# Substitutions in a nanobody against AcpXL

A serine stands out on the target surface, of the kind that holds the phosphopantetheine arm in acyl carrier proteins such as our target, bacterial AcpXL. All structures and binding effects here come from computation, not measurement.

Target: MNVNEVYPKVSEIIADVLVIDQDDVTVDKSLIMDLGAESIDFLDLVFQLEKEFKIKIPRGQLEKNARGDLAEDEFEKGGALTERGLAALKSYLSEVPAERFKTNMKVNEIPMLFTVETFCKLVVSALQEQQAVEALA

Starting nanobody: QVQLVESGGGLVQAGGSLRLSCTASGRTFSNYDMAWFRQAPGKEREFLATVSWSTGKTYYMDSVKGRFTISRDKGKNTVYLQMDSLKPEDTAVYYCTAFSVFKLLQYYWGQGTQVTVSS

The two are predicted to dock like this:
């Protein structure tokens, strides 16, 4: 499956969780900045996605992927991203327009970057992982 | 990194009340939100309520809304779950959790506290 194939259901679930019009849930929208999500809503969202698609979205995987091969202190210092950490994050969140990233970005601001497409990609990734496991069984 | 210790569970009659406590220790606790889950025998772990550590904003599942109240005390690094009007179907192990949106809901779990509601 690909992003276009999962988007209709992902957008429906996001709209339901946030109690908003599904027509407003487009791939480029930031869940926090554009759609008004709070950290609480991500708890429900991830749970509903896992149930709908019958997948497991690995916890910590987004941070691990964003940091890549960087050590923790190469990625961030004192709660702020380093230059290398910001570059790695931009590479990982390629769906996020470059103008949304700040030069002195804090780690706790990173969730503000997450878009509808970010979650579509997470679902696609988890589906591909589950299909690979089932093929080996 | 984050350690959570739950307390306050026990045996209670239907219609009664309990207050659960969860004390957190560890680093940058201000970067986490807090939640309560429960797991009844043979069932999946069920989310109940969450509170934003920074703002105090709360959210409840419909099954407990109006009966359960989540709150936090920043000074004691403690989260509470006040449970009123308890029913036998509330019988479960109750878990406190801390989670981070950036880590895509990486959960840190306590050991759990048993709540048993008798008819």
């Amino acid at each position: 499956m690909n992003v276009n194939e999962v988007y209709p259901k992902v957008s429906e679930i996001i709209a339901d969780v946030l109690v908003i019009d599904q027509d407003d849930v487009t791939v480029d929208k930031s869940l926090i900045m554009d759609l008004g999500a709070e950290s609480i809503d991500f708890l429900d969202l991830v749970f509903q996605l896992e149930k709908e698609f019958k997948i497991k979205i690995p916890r910590g995987q987004l941070e691990k992927n964003a940091r890549g091969d960087l050590a923790e202190d190469e990625f961030e210092k004192g709660g702020a991203l380093t230059e290398r950490g910001l570059a790695a994050l931009k590479s990982y969140l390629s769906e996020v327009p470059a103008e949304r990233f700040k030069t002195n970005m804090k780690v706790n601001e990173i969730p503000m970057l997450f878009t509808v497409e970010t979650f579509c990609k997470l679902v696609v990734s988890a589906l591909q992982e589950q299909q690979a496991v089932e093929a080996l069984a | 990194q984050v350690q959570l210790v739950e307390s306050g569970g026990g045996l209670v009659q239907a219609g009664g009340s309990l207050r659960l406590s969860c004390t957190a220790s560890g680093r940058t606790f201000s970067n986490y939100d807090m939640a309560w889950f429960r797991q009844a025998p043979g069932k999946e772990r069920e989310f109940l309520a969450t509170v934003s550590w920074s703002t105090g904003k709360t959210y409840y599942m419909d099954s407990v809304k109006g009966r359960f109240t989540i709150s936090r005390d920043k000074g004691k690094n403690t989260v509470y779950l006040q449970m009123d009007s308890l029913k036998p179907e509330d019988t479960a192990v109750y878990y406190c959790t801390a989670f981070s949106v950036f880590k895509l809901l990486q959960y840190y779990w306590g050991q759990g506290t048993q709540v048993t509601v008798s008819s």

Numbering is sequential along each chain, not by an antibody scheme. Each variant alters the baseline, the best nanobody so far.

## F99R/Y107K

Problem: The starting nanobody has no reliable pose. Does making CDR3's Phe99 and Tyr107 basic strengthen or weaken the predicted complex?

Solution: Weakens it. The variant has no reliable pose either, so contacts cannot say why.

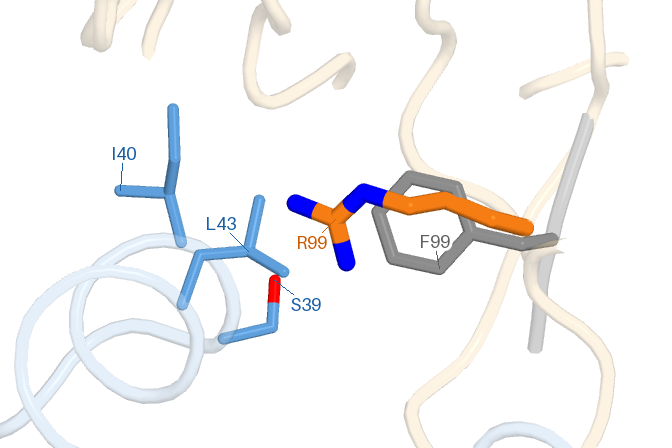
F99R near target Ser39, Ile40 and Leu43, with the old binder laid onto the new pose (old side chain gray, new orange, target blue). Dashes in these pictures mark polar contacts in a single prediction; only those that persist from model to model count as bonds in the text.

## T58V/F99Y/L104M

Problem: Thr58 (CDR2), Phe99 and Leu104 (CDR3) have no established contacts. Is predicted binding diminished in this variant?

Solution: No, it is about the same, and the pose remains uncertain.

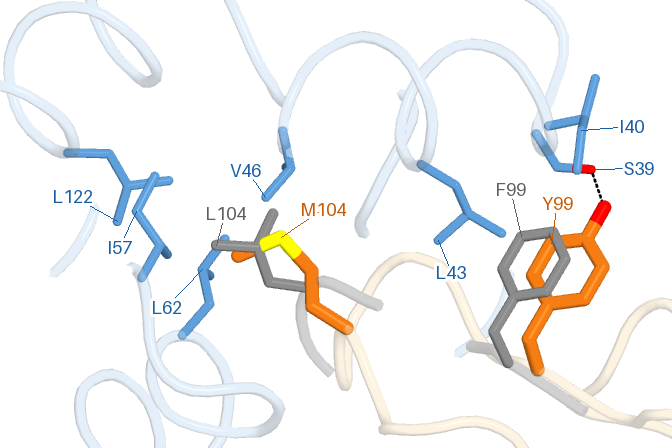
L104M and F99Y near target Leu43 and Leu62.

## V101P/K103R

Problem: CDR3's Val101 and Lys103 also lack known partners. Which direction does predicted affinity move?

Solution: Downward, with no dependable pose to explain it.

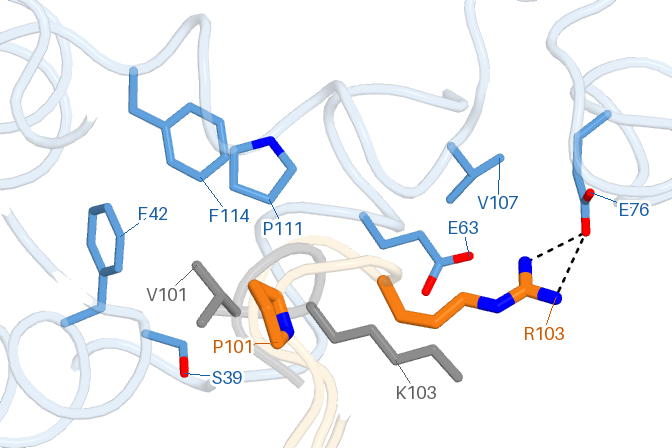
V101P and K103R near target Phe42 and Glu63.

## F102A/K103R/Q106S

Problem: With the baseline still unplaced, do these CDR3 substitutions strengthen or weaken the modelled complex?

Solution: They strengthen it, and become the baseline. A pose emerges: Ala102 packs against target Val107 and Pro111, Arg103 forms salt bridges with target Glu63 and Glu76, and Ser106 grazes the surface. K103R also appeared in the preceding, weaker variant, so it does not guarantee a gain.

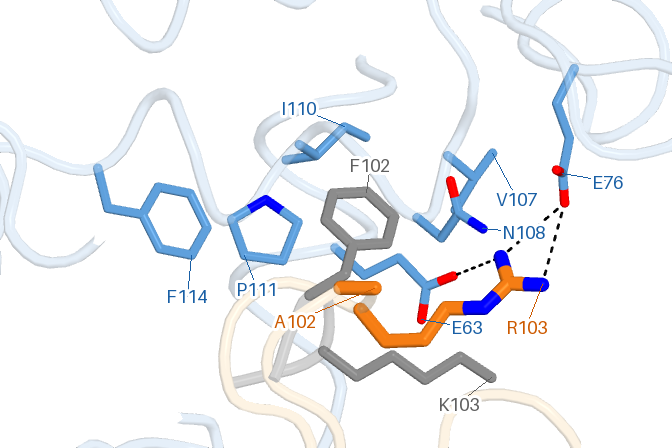
F102A and K103R near target Glu63, Glu76, Val107 and Pro111.

## K57T/Y107E

Problem: CDR2's Lys57 pairs with target Glu38. Tyr107 hydrogen-bonds to target Glu50 and the Ile57 backbone, and packs on Ile57. Is predicted binding diminished?

Solution: No; it is enhanced, and both substitutions are kept. Thr57 has no steady partner, but Glu107 forms a salt bridge with target Arg59, on which binder Leu105 now packs. This pairing may outweigh the lost contacts.

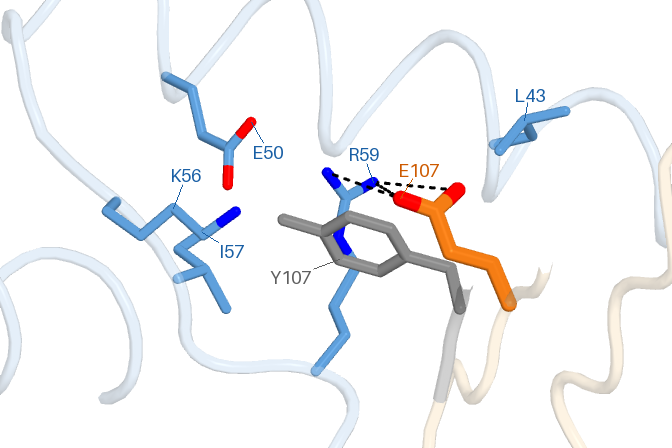
Y107E near target Glu50, Ile57 and Arg59.

## R27K/D33G/F99H/S106A

Problem: In CDR1, Arg27 pairs with target Glu63 and Asp33 hydrogen-bonds to target Ser39. Phe99 packs on target Phe42 and Leu43; Ser106 grazes target Arg59. Which way does predicted affinity move?

Solution: Sharply downward, leaving no reliable pose. Polar histidine may suit that hydrophobic patch poorly, though four changes share the blame.

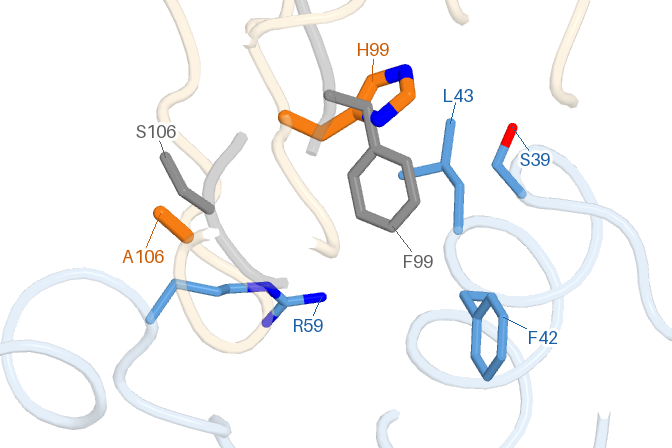
F99H and S106A near target Phe42, Leu43 and Arg59.

## A102I/L104N/L105Y/S106E

Problem: Ala102 meets target Val107 and Pro111; Leu104, target Leu62, Glu63 and Tyr92; Leu105, target Phe42, Arg59, Leu62 and Phe119. Ser106 grazes target Arg59. Does the predicted complex strengthen or weaken?

Solution: It weakens greatly, and the pose becomes uncertain. Putting polar groups in place of both leucines probably disrupts hydrophobic packing.

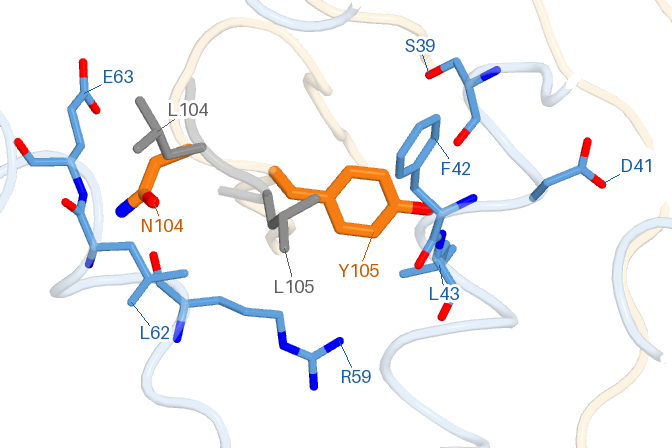
L104N and L105Y near target Phe42 and Leu62, with the variant laid onto the earlier pose.

## N31L/F99M/R103K/S106T

Problem: CDR1's Asn31 brushes target Val107 and Asn108, and Ser106 brushes target Arg59. Phe99 covers target Phe42 and Leu43; Arg103 bridges target Glu63 and Glu76. Is computed binding diminished?

Solution: Yes. Met99 and Lys103 keep those partners, Leu31 packs on target Asn108, and Thr106 hydrogen-bonds to target Glu63. However, binder Leu105 loses target Phe42 and Phe119, and framework Phe47 loses target Ile40, which may explain the decline.

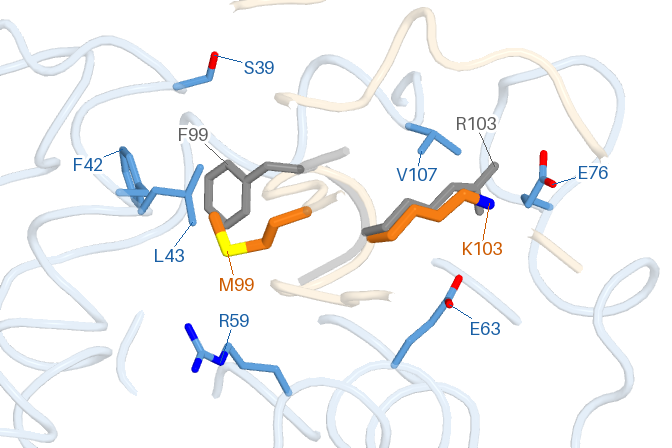
R103K and F99M near target Phe42, Leu43, Glu63 and Glu76.

## F29L/N31T/D33L/S54D

Problem: Phe29 (CDR1) and Ser54 (CDR2) have no steady partners. Asn31 brushes target Val107 and Asn108; Asp33 hydrogen-bonds to target Ser39. Where does predicted affinity move?

Solution: Far upward, giving a new baseline. Leu33 and binder Tyr59 now pack on target Ile40, while the other three new residues make little or no contact. Covering that hydrophobic side chain plausibly drives the gain, although D33L is never tested alone.

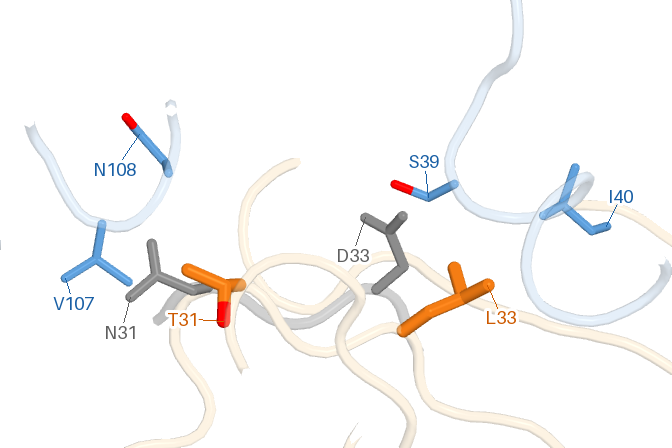
D33L and N31T near target Ser39, Ile40 and Asn108.

## F99L/L105G/S106L

Problem: Phe99 covers target Phe42 and Leu43; Leu105 contacts target Arg59, Leu62, Phe114 and Phe119; Ser106 now hydrogen-bonds to target Glu63. Does the modelled complex strengthen or weaken?

Solution: It weakens greatly, with no trustworthy pose. Glycine probably leaves a hydrophobic cavity, and Leu106's side chain cannot hydrogen-bond.

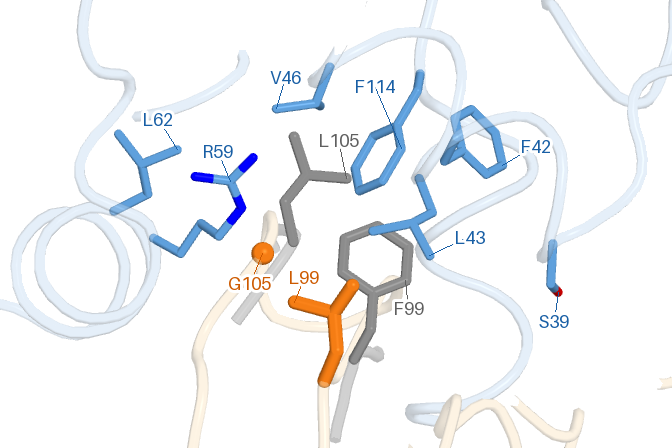
L105G and F99L near target Phe42, Leu62 and Phe114.

## L104K/S106P

Problem: Leu104 nestles among target Leu62, Leu89 and Tyr92, and Ser106 bonds to target Glu63. Is predicted binding diminished?

Solution: Yes. The nanobody adopts a different pose, with Lys104 against target Gln131 and Pro106 lacking steady contact. The original pocket probably disfavors a buried charge, and proline may reshape the loop.

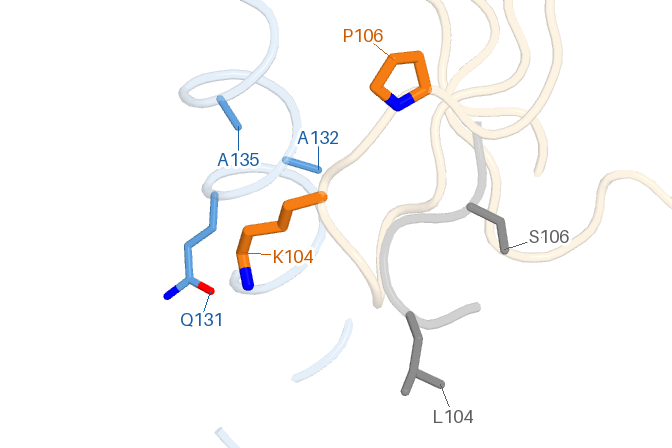
L104K and S106P near target Gln131, with the old binder laid onto the new pose.

## T31D/V101L/S106Q/E107Y

Problem: Thr31 grazes target Asn108, and Val101 packs on target Phe42, Pro111 and Phe114. Ser106 bonds to target Glu63, Glu107 to target Arg59. Which direction does predicted affinity move?

Solution: Steeply downward. Asp31 has no steady contact, while Leu101 and Gln106 keep their partners. Tyr107 packs on target Arg59 without a salt bridge, and binder Leu105 loses that arginine. The missing charge pair is a likely contributor.

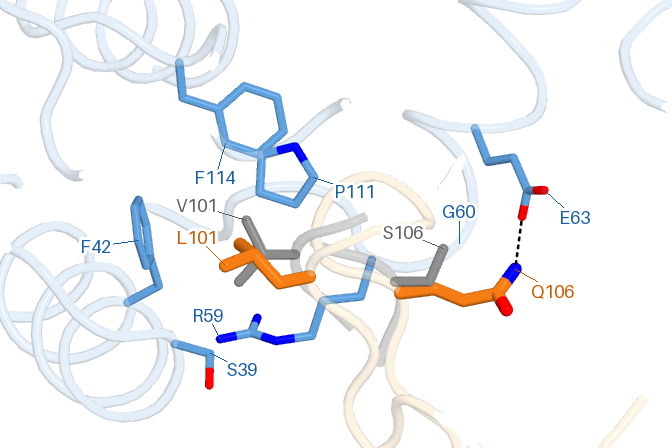
V101L and S106Q near target Phe42, Glu63 and Phe114.

## F99I/V101A/S106D

Problem: Phe99 and Val101 together cover target Phe42, Leu43, Pro111 and Phe114; Ser106 bonds to target Glu63. Does the computed complex strengthen or weaken?

Solution: It weakens greatly, and no clear pose remains. Smaller side chains may underfill the patch, while Asp106 could repel the target glutamate.

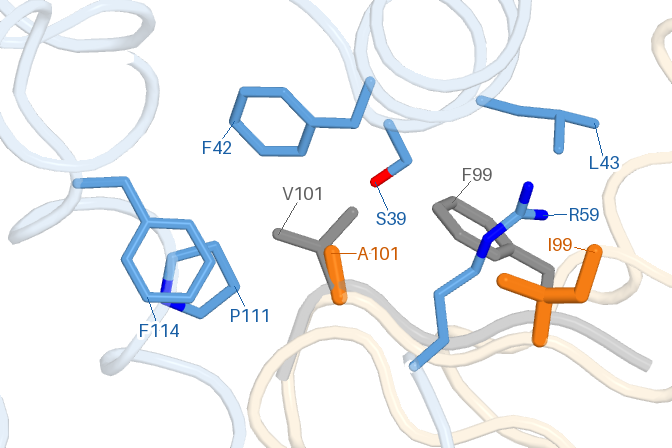
V101A and F99I near target Phe42, Leu43 and Pro111.

## T31D/V101P/A102V

Problem: Thr31 grazes target Asn108; Val101 meets target Phe42, Pro111 and Phe114; Ala102 meets target Val107 and Pro111. Is predicted binding diminished?

Solution: Yes, severely. Asp31 lacks a partner, Pro101 trades target Phe114 for Ser39, and Val102 adds target Asn108. Binder Glu107 ends up near target Glu50, so a distorted loop and charge repulsion may both contribute.

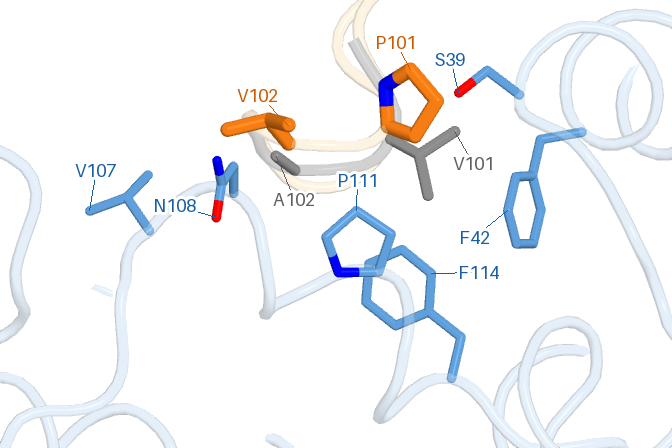
V101P and A102V near target Phe42, Val107 and Pro111.

## F99Y/E107S

Problem: Phe99 packs on target Phe42 and Leu43, and Glu107 pairs with target Arg59. Which way does expected affinity move?

Solution: Far downward. Tyr99 only grazes target Ser39, Ser107 only grazes target Arg59, and binder Tyr59 leaves target Ile40. Both lost packing and the lost salt bridge probably matter. The earlier F99Y variant, predicted to be neutral, had no established interface to lose.

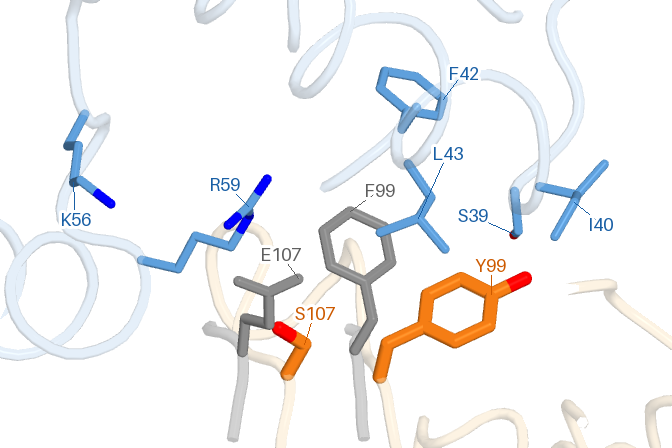
F99Y and E107S near target Ser39, Phe42 and Arg59.

## F99I/S106K

Problem: Phe99 spans target Phe42 and Leu43, and Ser106 bonds to target Glu63. Does the predicted complex strengthen or weaken?

Solution: It weakens. Lys106 gains a salt bridge with target Glu72, but Ile99 retains only target Leu43. Binder Val101 loses target Phe114, and binder Arg27 loses target Glu63. The new contacts apparently fail to compensate.

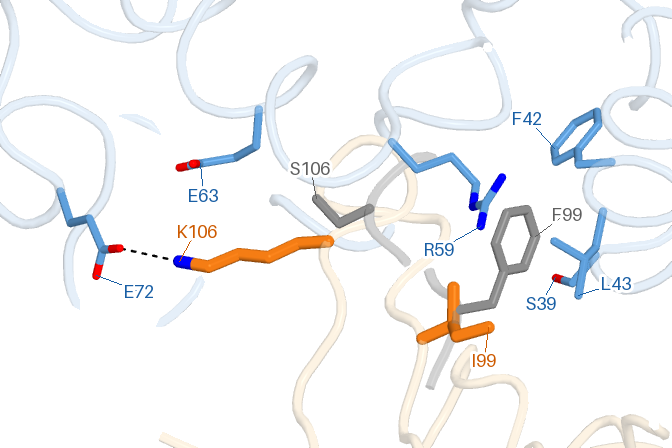
S106K and F99I near target Leu43, Glu63 and Glu72.

## F99L/L104F/S106N

Problem: Phe99 covers target Phe42 and Leu43, Leu104 sits among target Leu62, Leu89 and Tyr92, and Ser106 bonds to target Glu63. Is modelled binding diminished?

Solution: Yes, greatly. Asn106 keeps the hydrogen bond, and Phe104 reaches further, to target Ala66, Ile110 and Phe114. Yet Leu99 loses target Phe42, and binder Leu105 loses target Leu62 and Phe114, perhaps crowded out by the larger ring.

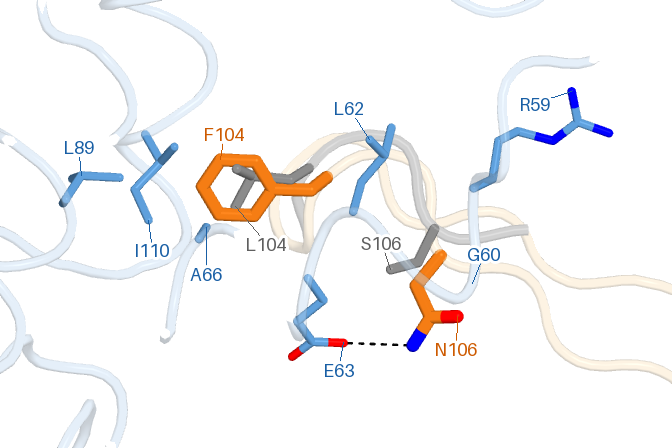
L104F and S106N near target Leu62, Glu63 and Leu89.

## What AcpXL wants from a binder

The best design combines F102A/K103R/Q106S, K57T/Y107E and F29L/N31T/D33L/S54D. It is predicted to bind far better than the start, with a moderately confident interface.

Final nanobody: QVQLVESGGGLVQAGGSLRLSCTASGRTLSTYLMAWFRQAPGKEREFLATVSWDTGTTYYMDSVKGRFTISRDKGKNTVYLQMDSLKPEDTAVYYCTAFSVARLLSEYWGQGTQVTVSS

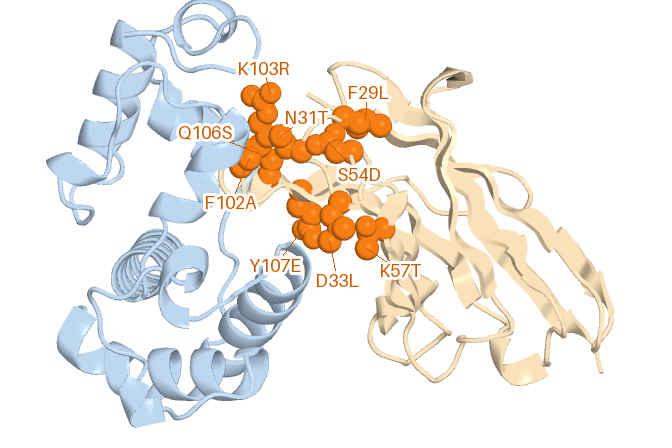
The final complex, target pale blue and binder pale orange, with side chains that differ from the start as orange spheres.

The predictions favor a hydrophobic center, supplied largely by CDR3: Phe99 over target Phe42 and Leu43, Val101 against target Phe42, Pro111 and Phe114, and small Ala102 beside target Val107. Leucines at 104 and 105 fill the nonpolar surface around target Leu62. Binder Leu33, Phe47, Thr50 and Tyr59 cover target Ile40.

Around this center, they favor complementary polar groups: Arg27 facing target Glu63 and Glu72, Arg103 facing target Glu63 and Glu76, Ser106 hydrogen-bonding to target Glu63, and Glu107 paired with target Arg59.

They disfavor replacing Phe99, putting proline at 101, enlarging Ala102, making either CDR3 leucine polar or much different in size, and removing the negative charge at 107. Because substitutions always come in groups, these preferences for individual positions remain inferences.